# Side-chain changes in a minibinder for a Scytonema YbjN protein

The target is a YbjN domain-containing protein from Scytonema.

Target sequence: MTNPEISQLLPILQQNGFVTQLLPASNEFPNEQLFVALGTEHKYQTWKLEMLLLPGVDDPPLLQLFLLLPLEVRETAILNLVSVIVYLNDRLPLPGFGFNWQDGIIYYRLIVPCPNQELDGEAILGTIRMICYLVDEFVEILEDVAQGNKNQEQGMQAIEQKIAG

Starting binder sequence: MLKYANIIPEYDEDGKAVFRYVFRYEDGSTKTLIVEATEEDLQLVFDMDYSELEKKALKYLEENGLN

The two are predicted to dock like this:
């Protein structure tokens, strides 16, 4: 009846070349988190993937994979951006991207059930690689929309061109 | 003239954490520099301090004559 420990992923991630940091439980955040530094084709940045088992969920446990996209978002572009995110997610094999209205932040978030109280390292590795691929494929379009360089229609068209290519 | 740089954290052949910098230039050429990632460097990634990561990338570019 206990959730697995997220630290169980450290060996398999490190053996597969992922640079990691385990953030232990503390008084401020009672669950450990696993951070993974990911390379990116986006200029001057690396991605930080955050993983944690959602507290209070154990039948089955739910693993959250969360990647914050550190893109500036103009307030006047928010509605175009949200529309494009919805359009994009509808076309992804593994949705999805999101927008946090309170913080003004673009992210990618995925929840993976862990049957039998087990962390499936191979499935999780494959999921991480897919997230990297999807973010790298679409982050520039999301940035252009967030900055007002593309409107909603232009963002949708750019997504269609990416998918067709 | 430098257009931008990619920063790729990875393990080298000895299992040490490194940053692979790929400097990309306006003429389409690239140059690569591999630097051991210090604990401070890794913390910049995990703190998402991208302004400082950019500063360090430009400093390494200058120190290695890759302008």
């Amino acid at each position: 009846m206990t959730n697995p420990e997220i630290s169980q992923l450290l060996p398999i991630l490190q053996q597969n070349g992922f640079v990691t940091q385990l953030l232990p439980a503390s008084n401020e955040f009672p669950n450990e988190q696993l951070f993974v530094a990911l390379g990116t084709e986006h200029k001057y940045q690396t991605w930080k993937l955050e993983m944690l088992l959602l507290p209070g969920v154990d039948d089955p446990p739910l693993l959250q994979l969360f990647l914050l996209l550190p893109l500036e978002v103009r307030e006047t572009a928010i509605l175009n951006l949200v529309s494009v995110i919805v359009y994009l997610n509808d076309r992804l094999p593994l949705p999805g991207f999101g927008f946090n209205w309170q913080d003004g932040i673009i992210y990618y978030r995925l929840i993976v059930p862990c049957p039998n109280q087990e962390l499936d390292g191979e499935a999780i590795l494959g999921t991480i690689r897919m997230i990297c691929y999807l973010v790298d494929e679409f982050v520039e379009i999301l940035e252009d929309v967030a900055q007002g360089n593309k409107n909603q229609e232009q963002g949708m068209q750019a997504i269609e061109q990416k998918i067709a290519g | 003239m430098l257009k931008y740089a990619n920063i790729i954290p990875e393990y080298d052949e000895d299992g040490k954490a490194v940053f692979r910098y790929v400097f990309r230039y306006e003429d389409g050429s690239t140059k690569t520099l591999i630097v051991e990632a210090t604990e401070e460097d890794l913390q910049l990634v995990f703190d998402m301090d991208y302004s400082e990561l950019e500063k360090k990338a430009l400093k390494y570019l200058e120190e290695n004559g890759l302008n």

Every structure and binding outcome described here is computed, not measured.

## Target Tyr44 and the binder's first strand

The first candidate changes the binder's second helix with Glu54Lys. Taken alone, it is predicted to bind about as tightly as the parent sequence, meaning the best design so far. Both side chains rest against target Tyr44, suggesting that their hydrocarbon stems matter more than their charge. Binder Tyr50 gains contact with target Thr46, and binder Leu58 with target Tyr44, but the change is not kept.

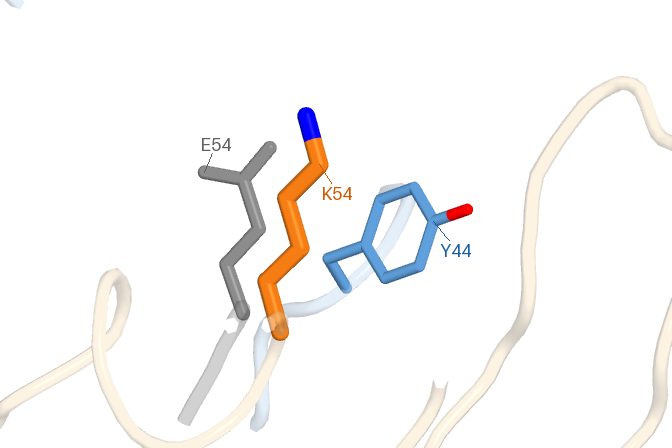
Glu54Lys beside target Tyr44, with the old side chain gray, the new one orange and the target blue. Throughout, dashed lines are the polar contacts of just the one model drawn; a bond that most other predictions lack is treated as absent in the text.

For Ile7Phe/Glu10Asn, in the first strand, the prediction is greatly weakened binding. In the parent sequence, Ile7 sits against target Tyr44 and Thr46, while Glu10 only grazes target Gly17 and Val19. The candidate cannot be placed reliably on the target and is dropped. A phenyl ring may be too bulky at position 7, though neither change is tested separately.

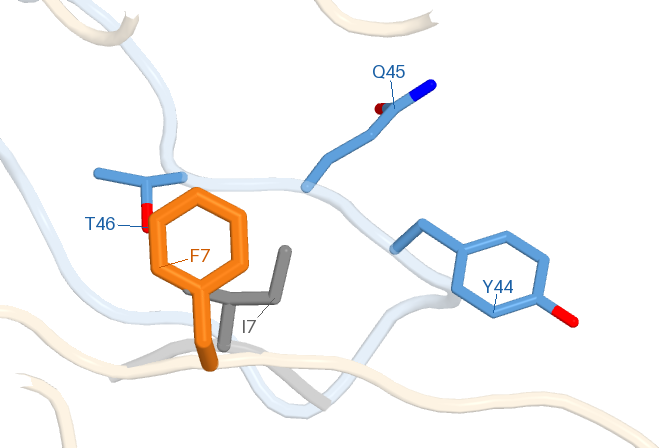
Ile7Phe with target Tyr44, Gln45 and Thr46.

Versus the parent sequence, Tyr11Leu is predicted to bind far better, and it is carried forward. Leucine keeps the tyrosine's contacts with target Gly17, Phe18 and Val19, reaches target Gln14, and forms a backbone-to-backbone hydrogen bond with Gly17. The smaller hydrophobic side chain probably lets the first strand settle close enough for the main chains to pair.

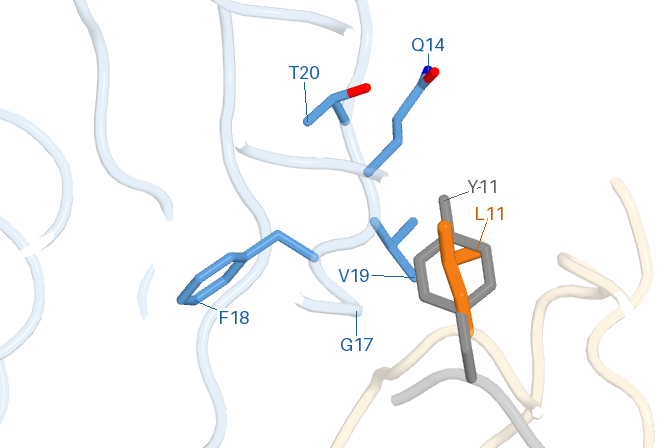
Tyr11Leu with target Gln14, Gly17, Phe18, Val19 and Thr20.

The Tyr4Gln variant is expected to lose affinity, so Tyr4 stays. Its ring, early in the first strand, lies against target Lys43 and Tyr44. Glutamine trades that packing for a hydrogen bond to the backbone of target Glu41, and binder Ala57 also loses touch with Tyr44. A new salt bridge from binder Arg24 to Glu41 apparently cannot compensate.

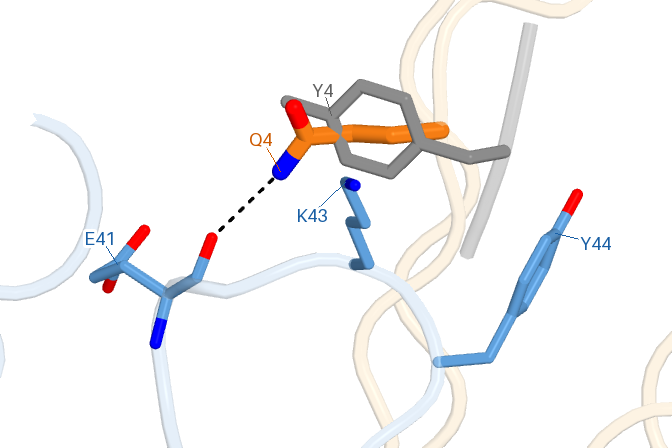
Tyr4Gln with target Glu41, Lys43 and Tyr44.

## The binder's helices and their connecting loop

On its own, Phe46Tyr is predicted to bind far less tightly than the parent sequence and is discarded. Phe46, in the first helix, nestles among target Val19, Thr20, Gln21, Phe35, Val36, Ala37 and Lys48. With tyrosine, no dependable bound arrangement emerges. The only addition is a hydroxyl group, which may lack room or a hydrogen-bonding partner against these target strands.

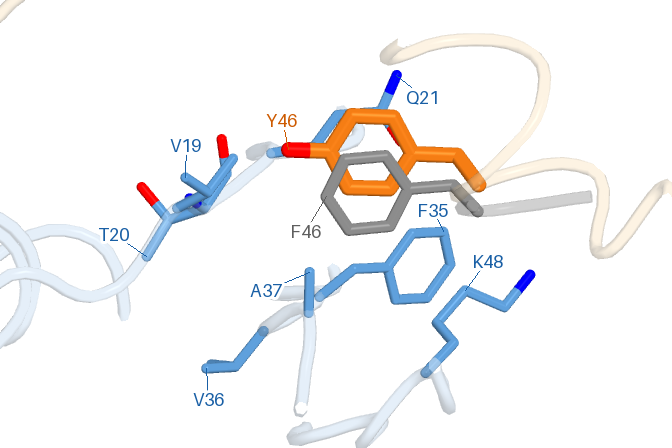
Phe46Tyr with target residues including Val19, Gln21, Phe35, Ala37 and Lys48.

With Tyr50Met/Ala57Trp, both in the second helix, modelled binding is weakened, and the parent sequence stands. Tyr50 touches target Gln45, Thr46 and Pro70 and hydrogen-bonds to the Thr46 backbone, whereas methionine hardly reaches this surface. Trp57 meets target Tyr44 as alanine does, but binder Ala5 and Ile7 lose their packing there. The large indole may crowd them away, although either change could be responsible.

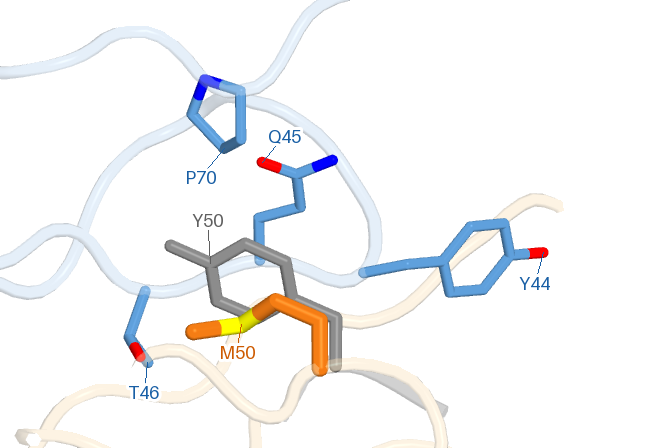
Tyr50Met with target Tyr44, Gln45, Thr46 and Pro70.

Compared with the parent sequence, Ile8His/Tyr50Gly is computed to bind better, and both changes are kept. His8 preserves the first strand's contact with target Gly39, while Gly50 gives up the tyrosine's packing and hydrogen bond. Elsewhere, binder Pro9 gains target Leu38, binder Met48 gains target Trp47, and binder Arg24 forms a salt bridge with target Glu41. The first helix sheds some contacts with target Val19, Gln21 and Val36. The binder may be reseating itself, but neither change can take sole credit.

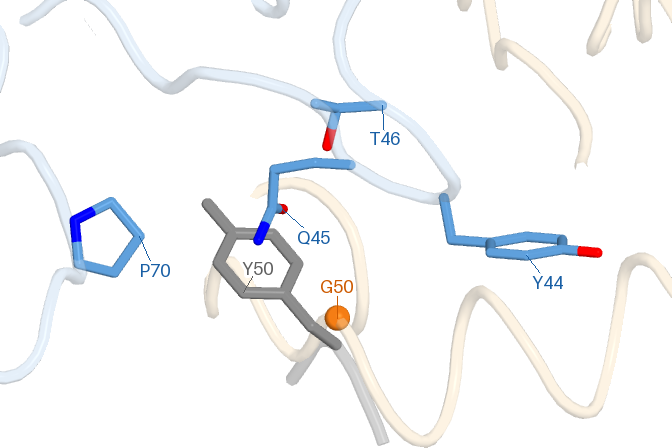
Tyr50Gly with target Tyr44, Gln45, Thr46 and Pro70.

The Met48Gln variant is expected to keep roughly the affinity of the parent sequence, which remains in place. From the loop between the helices, methionine contacts target Trp47, Lys48, Leu68 and Pro70. Glutamine retains Lys48 and Pro70 and hydrogen-bonds to the Leu68 backbone, so a polar bond seems to offset the lost packing.

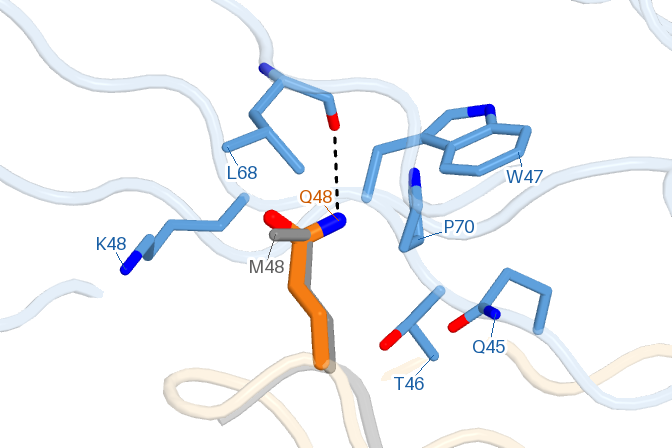
Met48Gln with target residues including Trp47, Lys48, Leu68 and Pro70.

## The first strand and the target loops beside it

Taken together, Tyr4Arg/Asn6Lys is predicted to bind less tightly than the parent sequence and is set aside. Arg4 forms a salt bridge with target Glu140 and bonds to the backbone of target Glu41. Lys6 replaces the asparagine's hydrogen bond to that backbone with a salt bridge to Glu41, while binder Arg24 loses its own. As with Tyr4Gln, the ring's packing on target Lys43 and Tyr44 disappears, which may outweigh the new charge pairs.

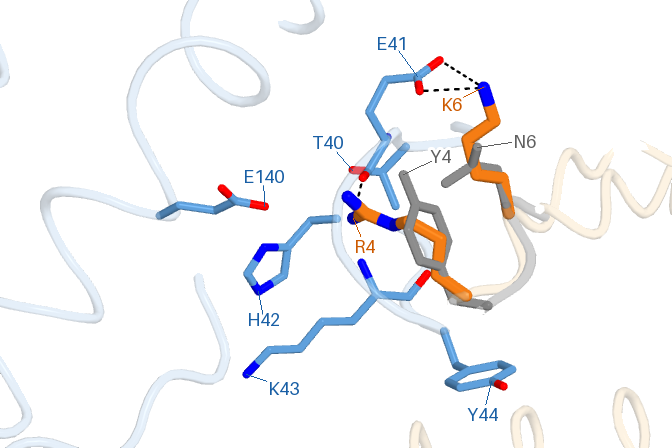
Tyr4Arg/Asn6Lys with target residues including Glu41, Lys43, Tyr44 and Glu140.

For Asn6Thr/Met48Gln/Glu54Lys, the prediction is improved binding, making this the new parent sequence. Thr6 still touches target Glu41, without the asparagine's hydrogen bond. Gln48 again exchanges some packing for a bond to the backbone of target Leu68, and Lys54 stays on target Tyr44. Those two changes are neutral alone in earlier candidates, so the gain could come from Thr6 or from the combination. The contacts do not explain it.

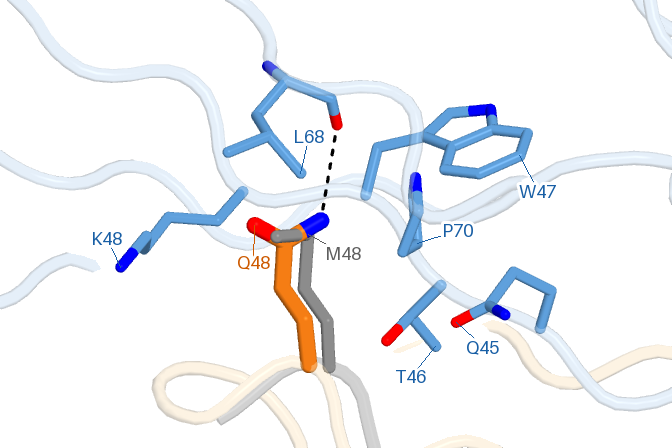
Met48Gln beside target Gln45, Thr46, Trp47, Lys48, Leu68 and Pro70.

Against the parent sequence, Tyr4Ala/Ala5Arg/Glu10Asp is modelled to bind far worse and is rejected. It yields no trustworthy complex, so only the old contacts offer clues. Ala4 removes the ring from target Lys43 and Tyr44, and Arg5 puts a long charged chain where alanine fits against Tyr44 and pairs with its backbone. Either seems a likelier cause than shortening binder Glu10, which scarcely meets the target.

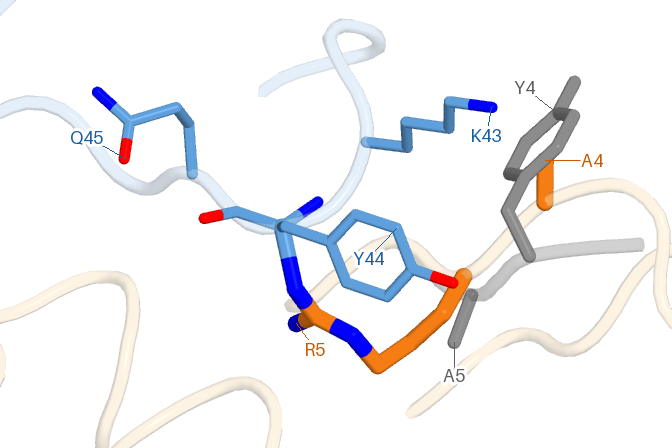
Tyr4Ala/Ala5Arg with target Lys43, Tyr44 and Gln45.

The Ala5Ser/Ile7Thr/Leu11Glu variant is expected to lose much affinity and is not kept. Backbone hydrogen bonds to target Tyr44 and Gly17 survive, but Ser5 and Thr7 no longer pack against Tyr44, and Glu11 loses target Gln14, Phe18 and Val19. With all three side chains made polar, backbone pairing appears insufficient to anchor the strand well.

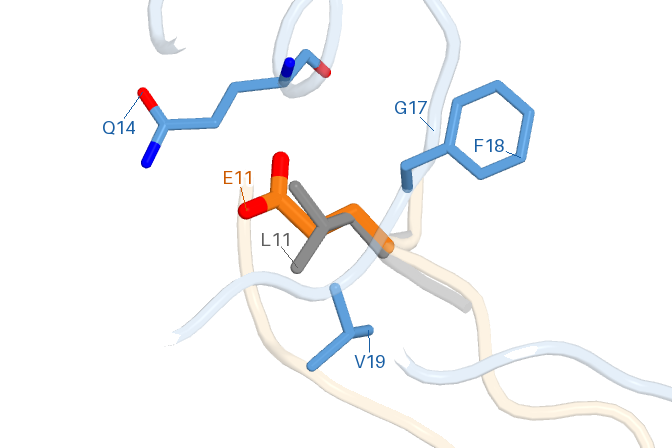
Leu11Glu with target Gln14, Gly17, Phe18 and Val19.

## The binder's second strand and helices

As a pair, Phe19Leu/Tyr60Arg is predicted to bind more tightly than the parent sequence and is carried forward. Neither position, in the second strand and second helix respectively, has a lasting target contact before or after. The effect is presumably indirect, perhaps through the binder's own fold. Binder Val45 loses target Ala37 but gains a backbone hydrogen bond to target Thr46, while binder His8 and Phe46 regain target Gly39 and Val19, respectively.

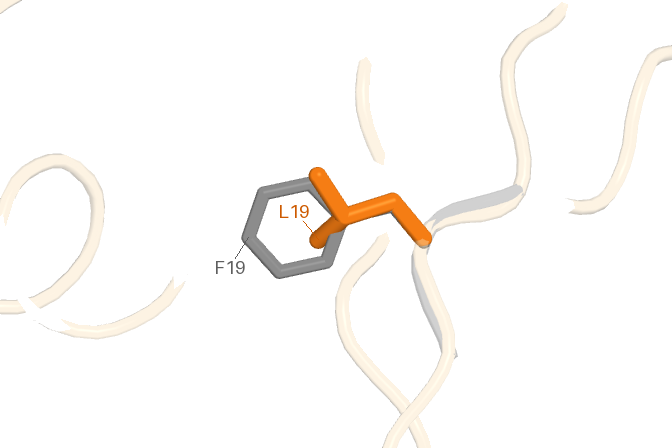
Phe19Leu, with no target residue near enough to draw.

For Gly50Ser, computed binding is essentially unchanged, and glycine stays. Both residues only brush target Tyr44 and Gln45, so the added hydroxyl seems to find neither a partner nor an obstacle.

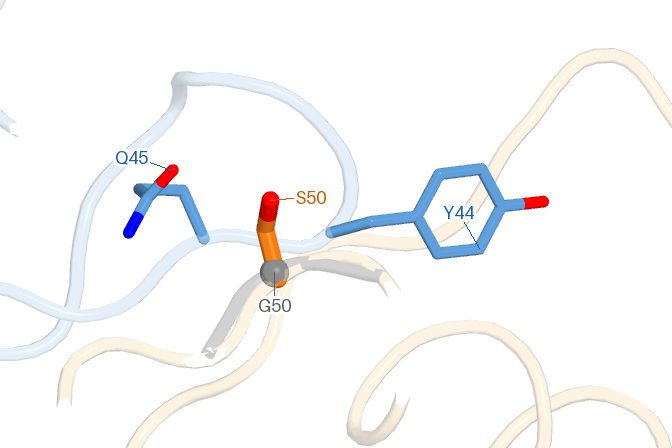
Gly50Ser with target Tyr44 and Gln45.

Versus the parent sequence, Arg24Lys/Gly50Gln/Ala57Trp is predicted to bind far worse and is dropped. Lys24 preserves the salt bridge to target Glu41, Gln50 bonds to the backbone of target Lys43, and both Gln50 and Trp57 lean on target Tyr44. However, binder Val45 loses its packing on target Thr46, and binder Gln48 loses its bonds to the backbone of target Lys48 and Leu68. Added bulk on the second helix may pry the neighboring loop away.

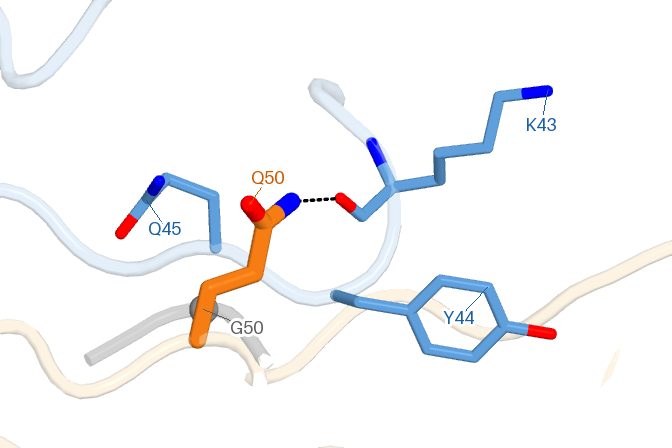
Gly50Gln with target Lys43, Tyr44 and Gln45.

The Arg24Gln variant is expected to hold about the same affinity, and the parent sequence is retained. Glutamine gives up the second strand's salt bridge to target Glu41 and makes no stable contact in its place, suggesting that this charge pair contributes little.

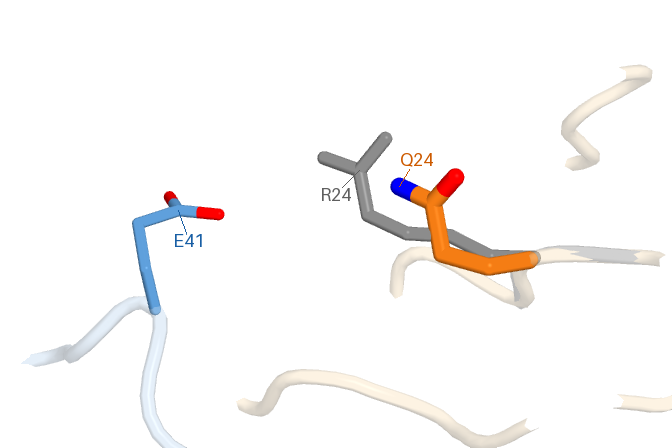
Arg24Gln with target Glu41.

Taken as a set, Pro9Met/Phe46Leu/Leu53Ile is predicted to bind less tightly than the parent sequence and is not adopted. Met9 keeps target Ala37 but exchanges target Leu38 and Thr46 for Val19, while Ile53 sits closer than leucine to target Tyr44, Gln45 and Thr46. Leu46 retains only target Gln21, Ala37 and Lys48 and loses the backbone hydrogen bond to Lys48. That smaller footprint is a plausible cause, though it is not isolated.

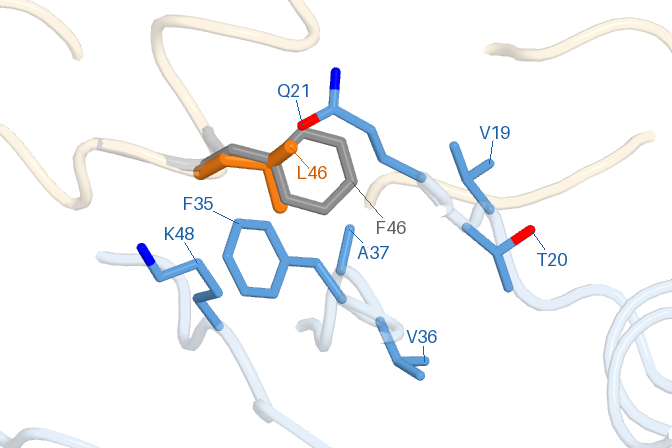
Phe46Leu with target residues including Val19, Gln21, Phe35, Ala37 and Lys48.

## The interface as a whole

The best design combines Asn6Thr/Ile8His/Tyr11Leu/Phe19Leu/Met48Gln/Tyr50Gly/Glu54Lys/Tyr60Arg. It is predicted to bind far better than the starting binder, with a confidently modelled interface.

Final binder sequence: MLKYATIHPELDEDGKAVLRYVFRYEDGSTKTLIVEATEEDLQLVFDQDGSELKKKALKRLEENGLN

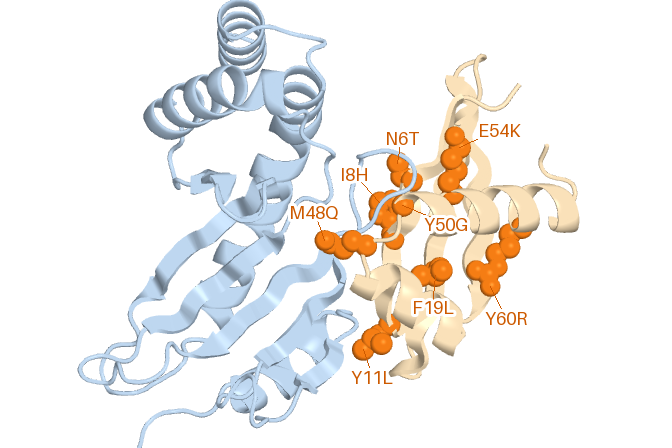
The final complex, with the target pale blue, the binder pale orange and side chains that differ from the start as orange spheres.

The predictions favor a first strand that combines backbone hydrogen bonds to target Tyr44 and Gly17 with well-fitted hydrophobic packing. On the binder, that means aromatic Tyr4, small Ala5 and aliphatic Ile7 around target Tyr44, and leucine at position 11 against target Phe18 and Val19. They also favor phenylalanine at binder position 46, spanning the target's strands.

Elsewhere on the binder, position 48 accepts methionine or glutamine, position 50 does well with glycine or serine, and the charge at positions 24 and 54 seems to matter little. The predictions argue against adding a hydroxyl to Phe46 or trading the first strand's packing for polar contacts. Less certainly, since these changes never occur alone, they disfavor large aromatic side chains at binder positions 7 and 57, beside target Tyr44.